# Fitting a minibinder to a Haemophilus Sel1 repeat protein

The target is a Sel1 repeat family protein from Haemophilus, possibly a single domain of it. Its binding site is largely helical, with exposed hydrophobic side chains bordered by charged ones.

Target sequence: MNKFKITVTTILLGLSLISVSTYTSAWTAEQSKIAAAMSDRLMQAVNEVEARNYSKAIEYAEPVANTPITEYNQEIVVMAQFFLGYSHLAKKNKKKAILWLQKACKNGHSDSCEMLENNKK

The starting binder has 65 residues and two helices: SRERRRRRFREVAERYREFRRAVAESEGGDASREQAERIRRLFRRFFKFLAALFAETKEELAALL

Computed backbone of the complex, before any changes:
Amino acid sequence: MNKFKITVTTILLGLSLISVSTYTSAWTAEQSKIAAAMSDRLMQAVNEVEARNYSKAIEYAEPVANTPITEYNQEIVVMAQFFLGYSHLAKKNKKKAILWLQKACKNGHSDSCEMLENNKK
Amino acid sequence: SRERRRRRFREVAERYREFRRAVAESEGGDASREQAERIRRLFRRFFKFLAALFAETKEELAALL
Repeated sequence: MNKFKITVTTILLGLSLISVSTYTSAWTAEQSKIAAAMSDRLMQAVNEVEARNYSKAIEYAEPVANTPITEYNQEIVVMAQFFLGYSHLAKKNKKKAILWLQKACKNGHSDSCEMLENNKK
Repeated sequence: SRERRRRRFREVAERYREFRRAVAESEGGDASREQAERIRRLFRRFFKFLAALFAETKEELAALL
């Protein structure tokens, strides 16, 4: 009896949490424009990486990576920080790569944290 | 492989264009809640594909650290 009640309650709480997480933050029109502009810069950097132009890739991504993080832009800024780590590493600039990966990891980028942990020596 | 990376890059580019098109369609007036939610979904999908593109080389790059 009590185990059955606990199980049902747990399921209902889980469903409530799912509903809450899907309800929250729509971007305003202004926030969508800002996200699009930042994503344009990031895609320019991605195009340069695919062309192996790592110096230009860094140039495009760095302003995005240096943007103050808000609840609306965190994903974009953190990806740019990881991208700088990636690009500096491709140029064999290990010290700068670690600096940017540390920043991305601190800001919640799991892959950056994983790369740094595998490098602990 | 280079062929697989080129395919993933094309997929990223497609998701980016879908996101940018949705933003462009919302310009010129106030975006509805439905438009704003769709823009966020397309953005998240674009970033999911972008993350997948770089995850393929993550292990190789990590070894260089």

Structures and outcomes here are computed, not measured, with the effect of each change inferred from a predicted complex. Each trial makes replacements in the binder and is compared with the reference, the best design so far.

## Both helices and the target's Trp27 region

Binder Val12 rests on target Met43, Val23 and Arg20 touch target Ala36, and Arg20 forms a salt bridge with target Asp40. Is V12M/R20V/V23F better, worse or the same as the reference for binding?

Prediction: Far worse. The binder docks differently, with Phe23 against target Trp27 and Val20 out of contact. Losing the salt bridge while enlarging two side chains may unseat helix 1.

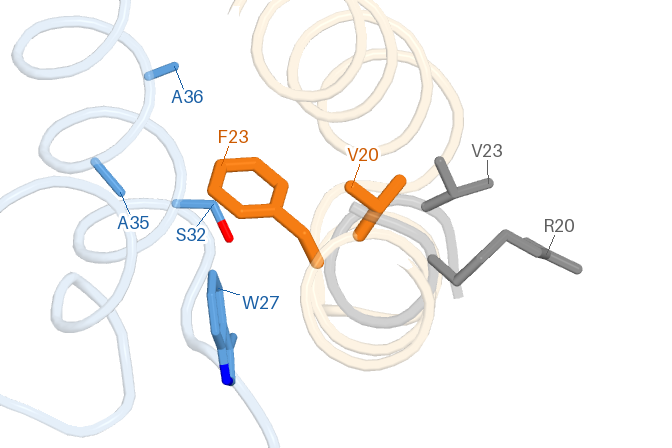
V23F and R20V near target Trp27 and Ala36, with the old binder overlaid on the new pose (old side chains gray, new orange, target residues blue). The close-ups each come from a single predicted structure, whose polar contacts are dashed; the text goes by what most predictions agree on, which may be fewer bonds.

Binder Phe9 covers target Val46 and Glu50, Phe19 meets target Trp27 and Ala36, and Ala62 touches target Met115. Does F9N/F19L/A62G impair binding?

Prediction: Yes, severely. Asn9 and Gly62 only graze the target, and Leu19 has no lasting contact. Smaller side chains probably bury too little surface.

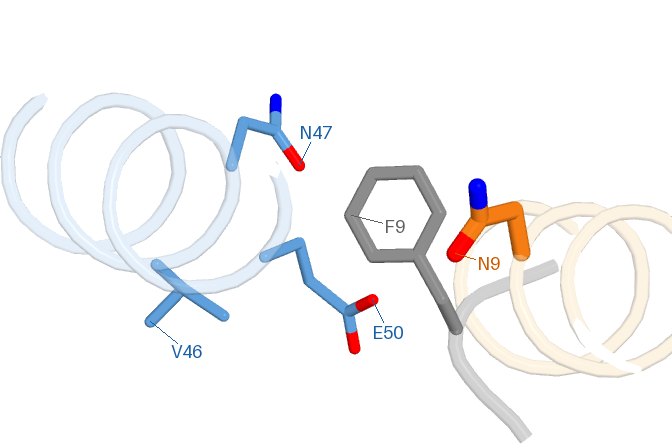
F9N beside target Val46, Asn47 and Glu50.

Binder Arg20 pairs with target Asp40, Glu37 brushes target Ala26, and Phe47 lies against target Leu42, Glu75, Ile76 and Met79. Would R20H/E37Q/F47M make the complex more or less stable?

Prediction: About equally stable. His20 hydrogen-bonds to the backbone of target Ala36, perhaps offsetting the lost salt bridge, and flexible Met47 keeps all of the ring's partners except Leu42.

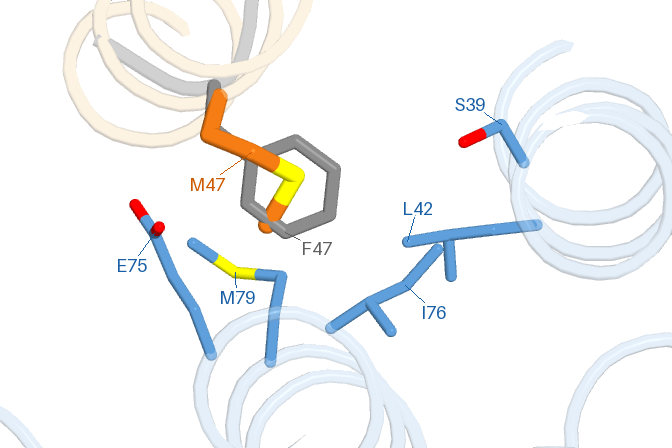
F47M among target Leu42, Glu75, Ile76 and Met79.

Binder Ala31 and Ala36 skim the target, while Arg40 leans on target Trp27 and hydrogen-bonds to the backbone of target Ser25. Does A31L/A36W/R40W cost any binding?

Prediction: Yes, binding weakens. Leu31 and Trp40 find no stable partner, and Trp36 only brushes target Ser25. The added bulk apparently fits poorly here.

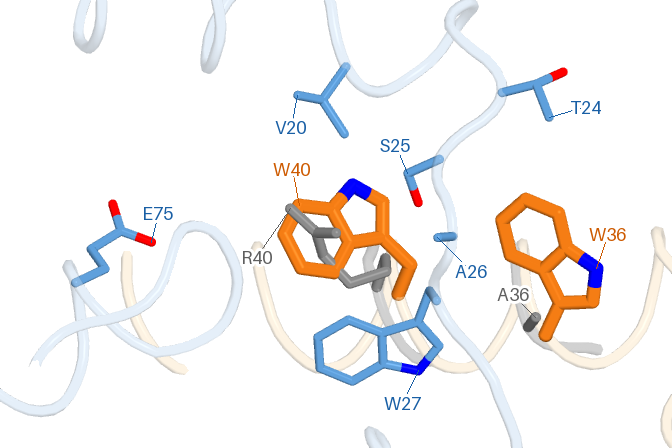
R40W and A36W near target Ser25, Ala26 and Trp27.

## Along the target's Met79, Tyr86 and Asp111

Binder Arg40 touches target Trp27, Leu50 sits among target Leu42, Val46 and Met79, and Leu61 meets target Tyr86. How does R40K/L50N/L61F compare with the reference for binding?

Prediction: Worse. Lys40 keeps Trp27 and Phe61 reaches target Leu89, Leu101 and Met115, but Asn50 retains only Met79. A polar amide in this hydrophobic patch is a plausible cause.

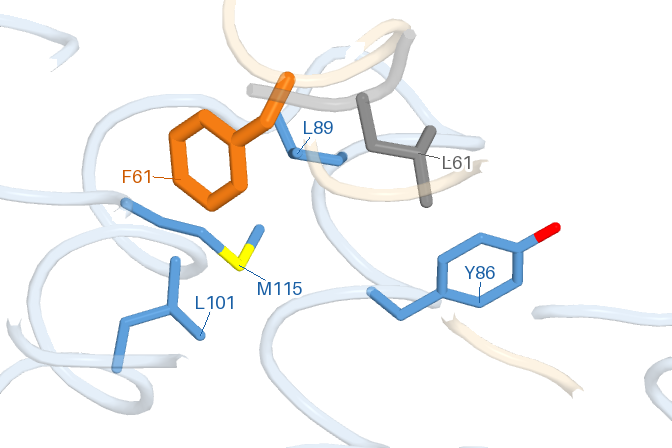
L61F with target Tyr86, Leu89, Leu101 and Met115.

Binder Arg20 pairs with target Asp40, Ala36 grazes target Trp27, and Lys58 forms salt bridges with target Asp111 and Glu114. Does R20F/A36N/K58E harm binding?

Prediction: Yes, greatly. In an altered pose, Asn36 hydrogen-bonds to target Ser32, while Phe20 and Glu58 are unengaged. Both positive charges are gone, and the acidic pair probably repels Glu58.

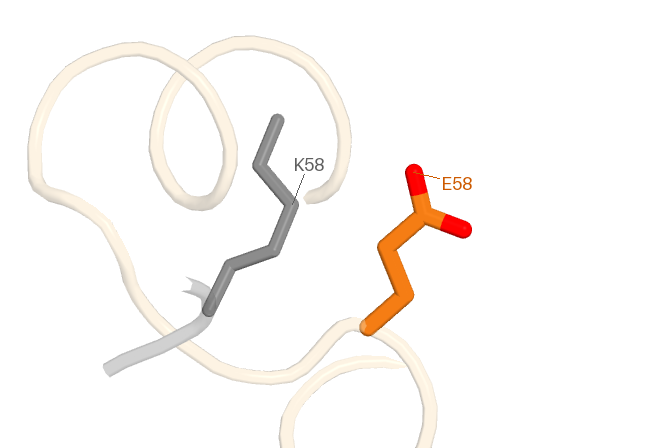
K58E, with the old binder overlaid on the new pose and no target residue close enough to draw.

Binder Phe19 contacts target Trp27 and Ala36, Leu50 covers target Leu42, Val46 and Met79, and Leu61 touches target Tyr86. With F19I/L50E/L61M, is the complex more or less stable?

Prediction: Much less stable. The binder cannot be placed reliably, so its contacts are unknown. Burying a charge at position 50 would be expensive, though the other replacements may contribute.

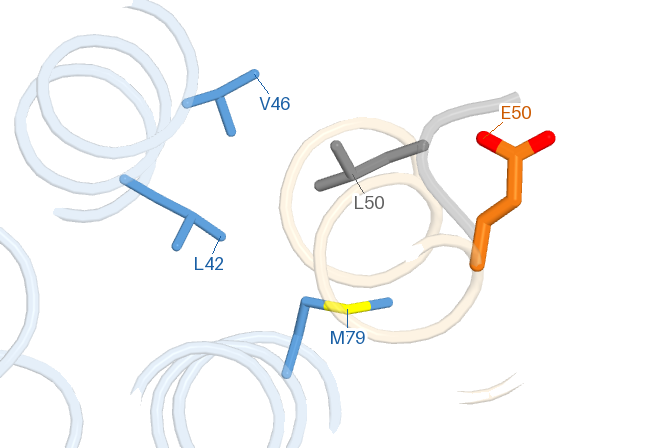
L50E near target Leu42, Val46 and Met79, with the variant overlaid on the earlier pose.

Binder Tyr16 covers target Met43 and hydrogen-bonds to target Asp40, Arg40 meets target Trp27, and Lys58 pairs with target Asp111 and Glu114. Is any binding lost with Y16N/R40Y/K58E?

Prediction: Yes, a great deal. The pose changes and none of the new residues holds a contact. Both K58E variants dock differently, which points to charge repulsion without isolating it.

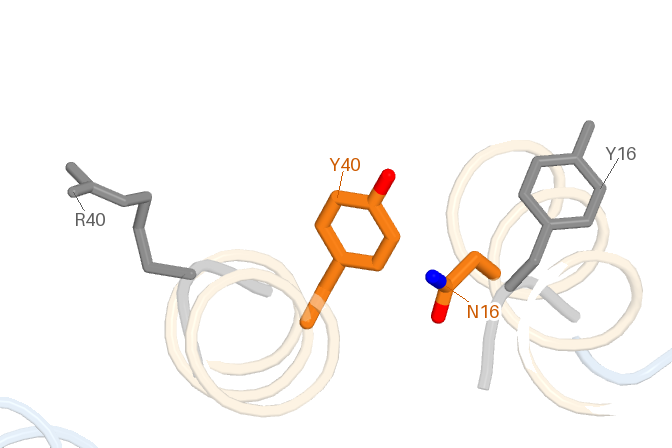
Y16N and R40Y, with the old binder overlaid on the new pose and no target residue within drawing range.

## The binder's aromatic contacts

Binder Phe9 lies on target Val46 and Glu50, Ala13 skims target Met43, and Phe43 meets target Trp27, Glu75 and Ile76. Is F9Y/A13V/F43W better, worse or the same for binding?

Prediction: Better, and this becomes the reference. Tyr9 keeps its packing and hydrogen-bonds to target Asn47. Trp43 sits against target Trp27 and Ala35 and hydrogen-bonds to target Ser39, while Val13 stays marginal. Rings that also carry a polar group seem to suit these spots, though neither is tested alone.

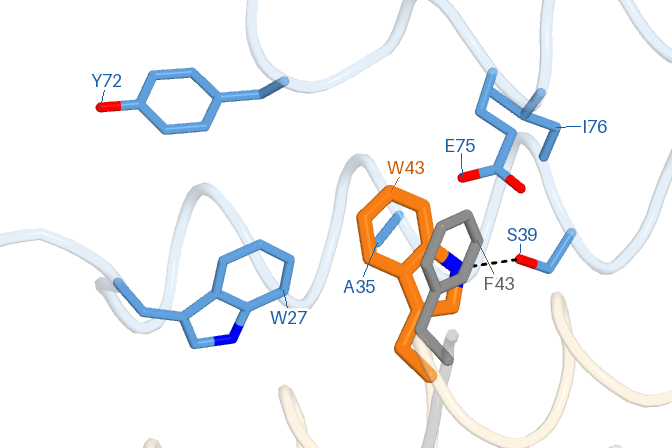
F43W among target Trp27, Ala35, Ser39, Glu75 and Ile76.

Binder Ala31 is free, Phe54 touches target Met79, Phe82 and Phe83, and Lys58 pairs with target Asp111 and Glu114. Does A31Y/F54L/K58I impair binding?

Prediction: No, binding is left intact. Tyr31 hydrogen-bonds to target Thr28 and Ser32, Leu54 keeps both phenylalanines, and Ile58 meets target Phe82, Asp111 and Met115. The new contacts may compensate for the salt bridges. The reference stays.

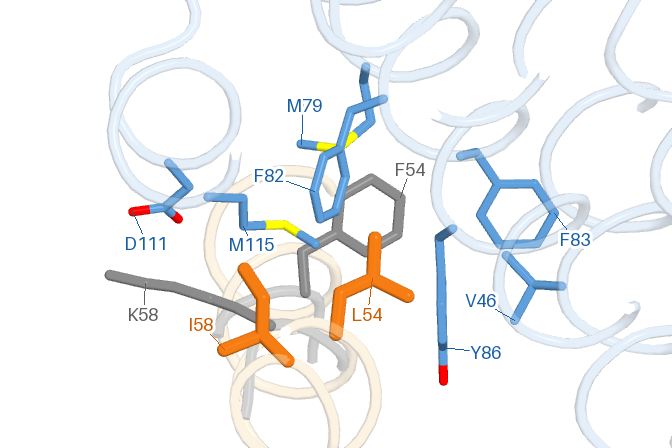
F54L and K58I near target Phe82, Phe83, Asp111 and Met115.

Binder Phe19 rests on target Ala35 and Ala36, Arg33 has no partner, and Ile39 touches target Ser32. Would F19Y/R33P/I39V leave the complex more or less stable?

Prediction: About as stable. Tyr19 adds a hydrogen bond to the backbone of target Ala36, Val39 meets target Trp27, and Pro33 stays clear. Keeping a ring at 19 may matter, since the leucine and isoleucine variants fare poorly.

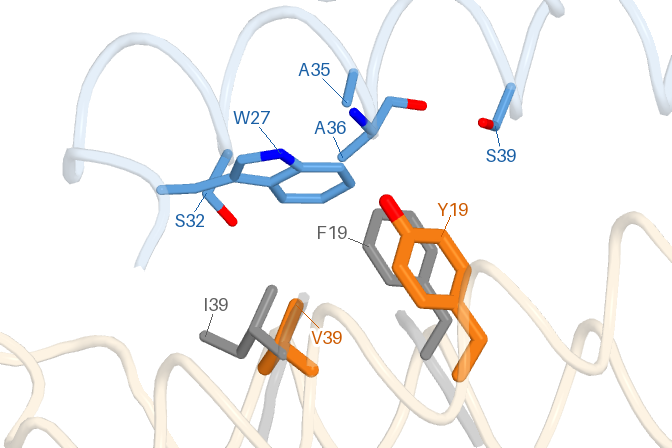
F19Y and I39V near target Trp27, Ser32 and Ala36.

Binder Arg20 pairs with target Asp40, Glu37 brushes target Thr24, and Phe47 touches target Glu75 and Ile76. Does R20H/E37Q/F47W cost any binding?

Prediction: Yes, heavily. Trp47 reaches target Met79, but binder Trp43 loses its hydrogen bond to target Ser39, which now bonds with His20. R20H/E37Q is tolerated alongside Met47 in the starting design, so crowding between the two tryptophans is a reasonable suspect.

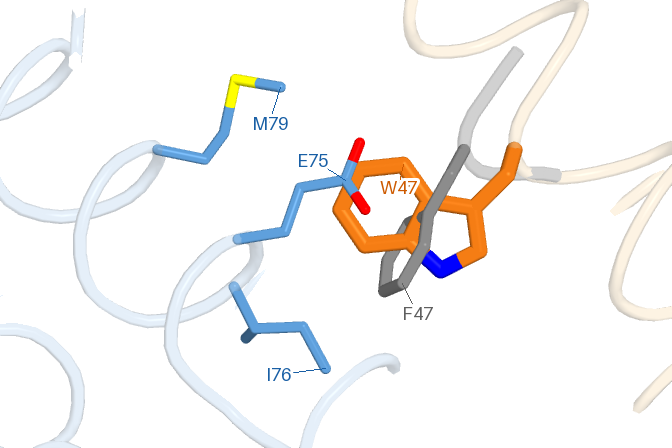
F47W against target Glu75, Ile76 and Met79.

Binder Arg40 leans on target Trp27, Phe46 covers target Met43, and Glu60 hydrogen-bonds to target Tyr86. Does R40Y/F46N/E60P bind better than the reference, worse or the same?

Prediction: About the same. Asn46 and Pro60 lose contact, but Tyr40 and binder Trp43 meet target Tyr72, and binder Arg44 pairs with target Glu75. These gains may balance the losses.

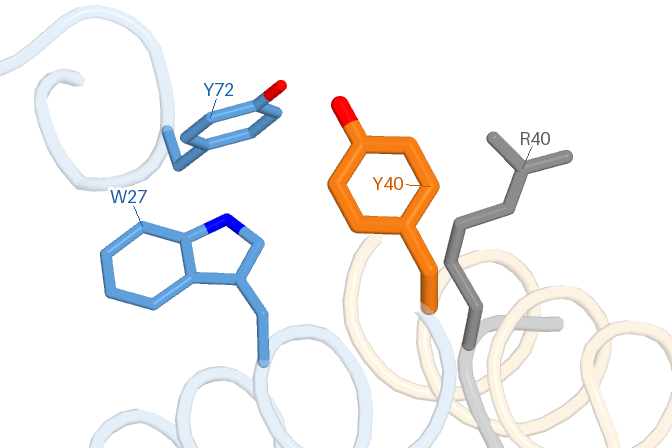
R40Y near target Trp27 and Tyr72.

Binder Ile39 touches target Ser32, Phe47 meets target Glu75 and Ile76, and Leu64 rests on target Leu89. Does I39Y/F47Q/L64I weaken binding?

Prediction: Yes, binding is impaired. Tyr39 finds Trp27 of the target and Gln47 hydrogen-bonds to the Ile76 backbone, but Ile64 barely reaches Leu89 and the binder's Trp43 and Glu60 lose their hydrogen bonds. Glutamine may be too polar for position 47.

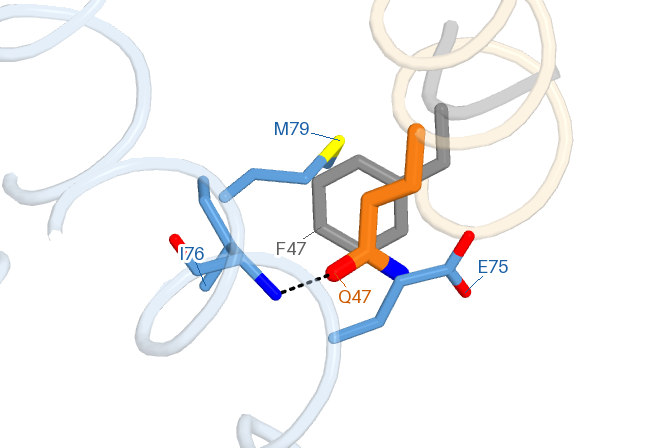
F47Q beside target Glu75, Ile76 and Met79.

## The binder's C-terminal end

Binder Leu61 and Leu65 both touch target Leu89 and Met115, and Ala62 grazes Met115. Is the complex more or less stable with L61Y/A62W/L65N?

Prediction: About equally stable. Asn65 nearly leaves the surface, Tyr61 keeps target Tyr86 and Leu89, and Trp62 covers target Met115 and Asn118. The tryptophan may make up for lost leucine packing.

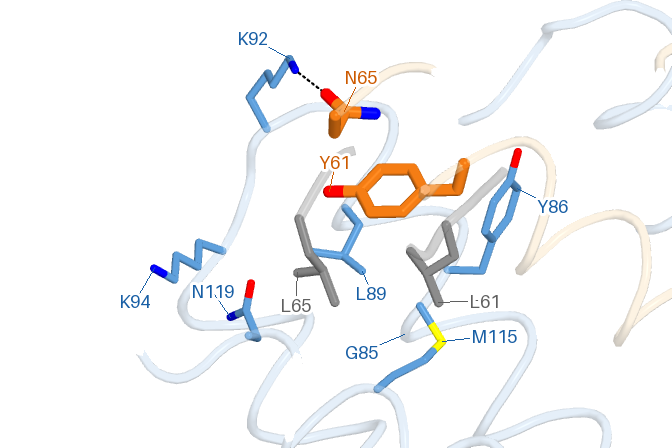
L61Y and L65N near target Tyr86, Leu89 and Met115.

Binder Val23 skims target Ala36, Glu60 hydrogen-bonds to target Tyr86, and Leu61 nestles among target Phe82, Tyr86, Leu89, Leu101 and Met115. Does V23F/E60D/L61N sacrifice any binding?

Prediction: Yes, binding drops. Phe23 gains target Ser32 and Lys33, but Asp60 loses contact and Asn61 keeps only Tyr86, now with a hydrogen bond. That bond probably cannot replace the hydrophobic packing.

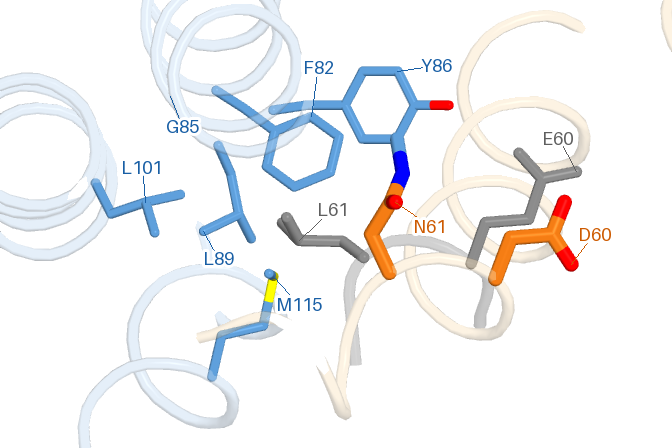
L61N and E60D near target Phe82, Tyr86 and Leu89.

## The body of helix 2

Binder Arg45 has no partner, Phe47 touches target Glu75 and Ile76, and Phe54 meets target Met79, Phe82 and Phe83. Is R45A/F47L/F54L better, worse or the same for binding?

Prediction: Better, making it the reference. Both leucines keep the rings' partners, Leu47 adds Met79, and Ala45 stays free. Smaller hydrophobic side chains may let the helix seat more comfortably, although F54L also appears in an earlier variant that brings no gain.

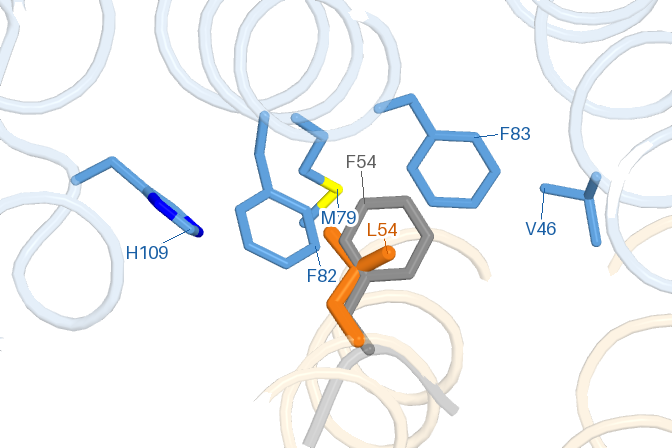
F54L beside target Met79, Phe82 and Phe83.

Binder Arg5 forms a salt bridge with target Glu50, Leu50 touches target Leu42 and Met79, and Ala51 brushes Met79. Does R5F/L50V/A51G impair binding?

Prediction: No, it improves binding and becomes the reference. Val50 lies on target Val46 and Met79, while Phe5 and Gly51 make only glancing contact. Valine keeps position 50 nonpolar, but the contacts do not clearly explain the gain.

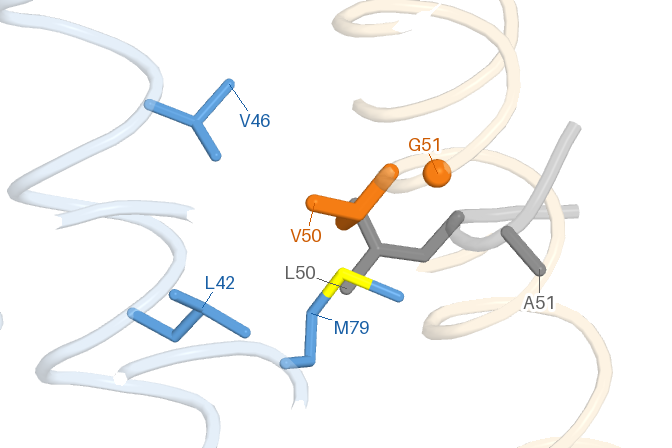
L50V and A51G near target Leu42, Val46 and Met79.

Binder Ala36 and Arg40 rest on target Trp27, and Leu53 grazes target Val46. Would A36L/R40Q/L53F make the complex more or less stable?

Prediction: About equally stable, so the reference stays. Leu36 shifts to target Thr28 and Ala29, Gln40 keeps Trp27 and hydrogen-bonds to the target's Ser25 backbone, and Phe53 covers target Val46, Val49 and Glu50. Why these extra contacts bring no gain is unclear.

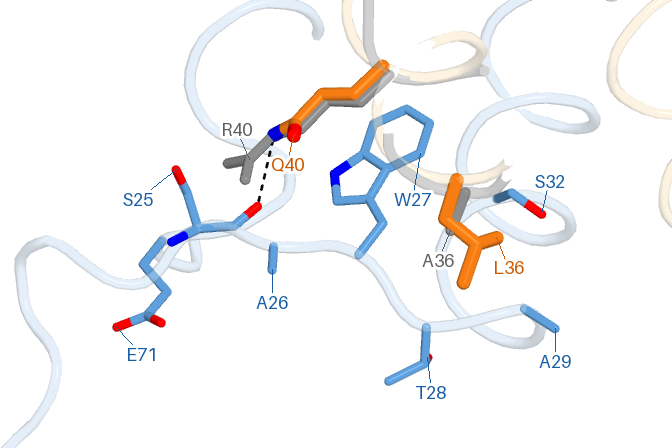
A36L and R40Q near target Ser25, Trp27, Thr28 and Ala29.

## What the target wants

The best design carries R5F/F9Y/A13V/F43W/R45A/F47L/L50V/A51G/F54L and is predicted to bind far better than the start, with a confidently modelled interface.

Final sequence: SRERFRRRYREVVERYREFRRAVAESEGGDASREQAERIRRLWRAFLKFVGALLAETKEELAALL

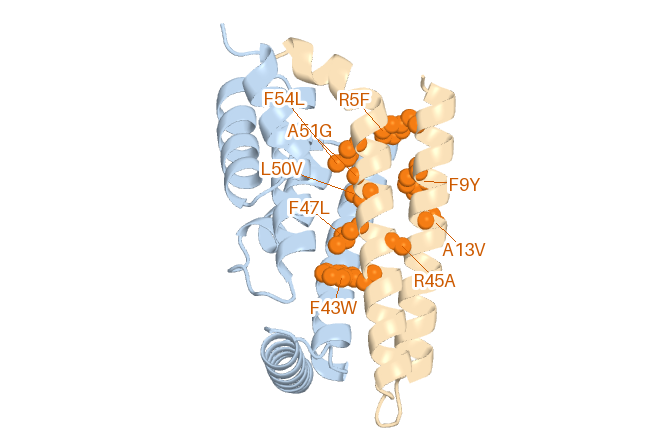
The final complex, with the target pale blue, the binder pale orange and side chains changed from the start as orange spheres.

The predictions favor a hydrophobic stripe along binder helix 2, with modestly sized side chains at 47, 50 and 54 facing target Ile76, Val46, Met79, Phe82 and Phe83, and leucine at 61 against target Tyr86 and Leu89. They also favor rings at binder positions 9, 16, 19 and 43. Tyr9, Tyr16 and Trp43 combine packing with hydrogen bonds to target Asn47, Asp40 and Ser39, respectively. Binder Arg20 and Lys58 complement the target's acids, though variants with His20 or Ile58 can match their references.

Since every trial combines replacements, the warnings are inferences. The predictions disfavor a negative charge at binder position 58, polar side chains at 47 and 50, asparagine at 61, loss of the rings at 9, 16 and 19, phenylalanine at 23, and tryptophan at 47 beside Trp43.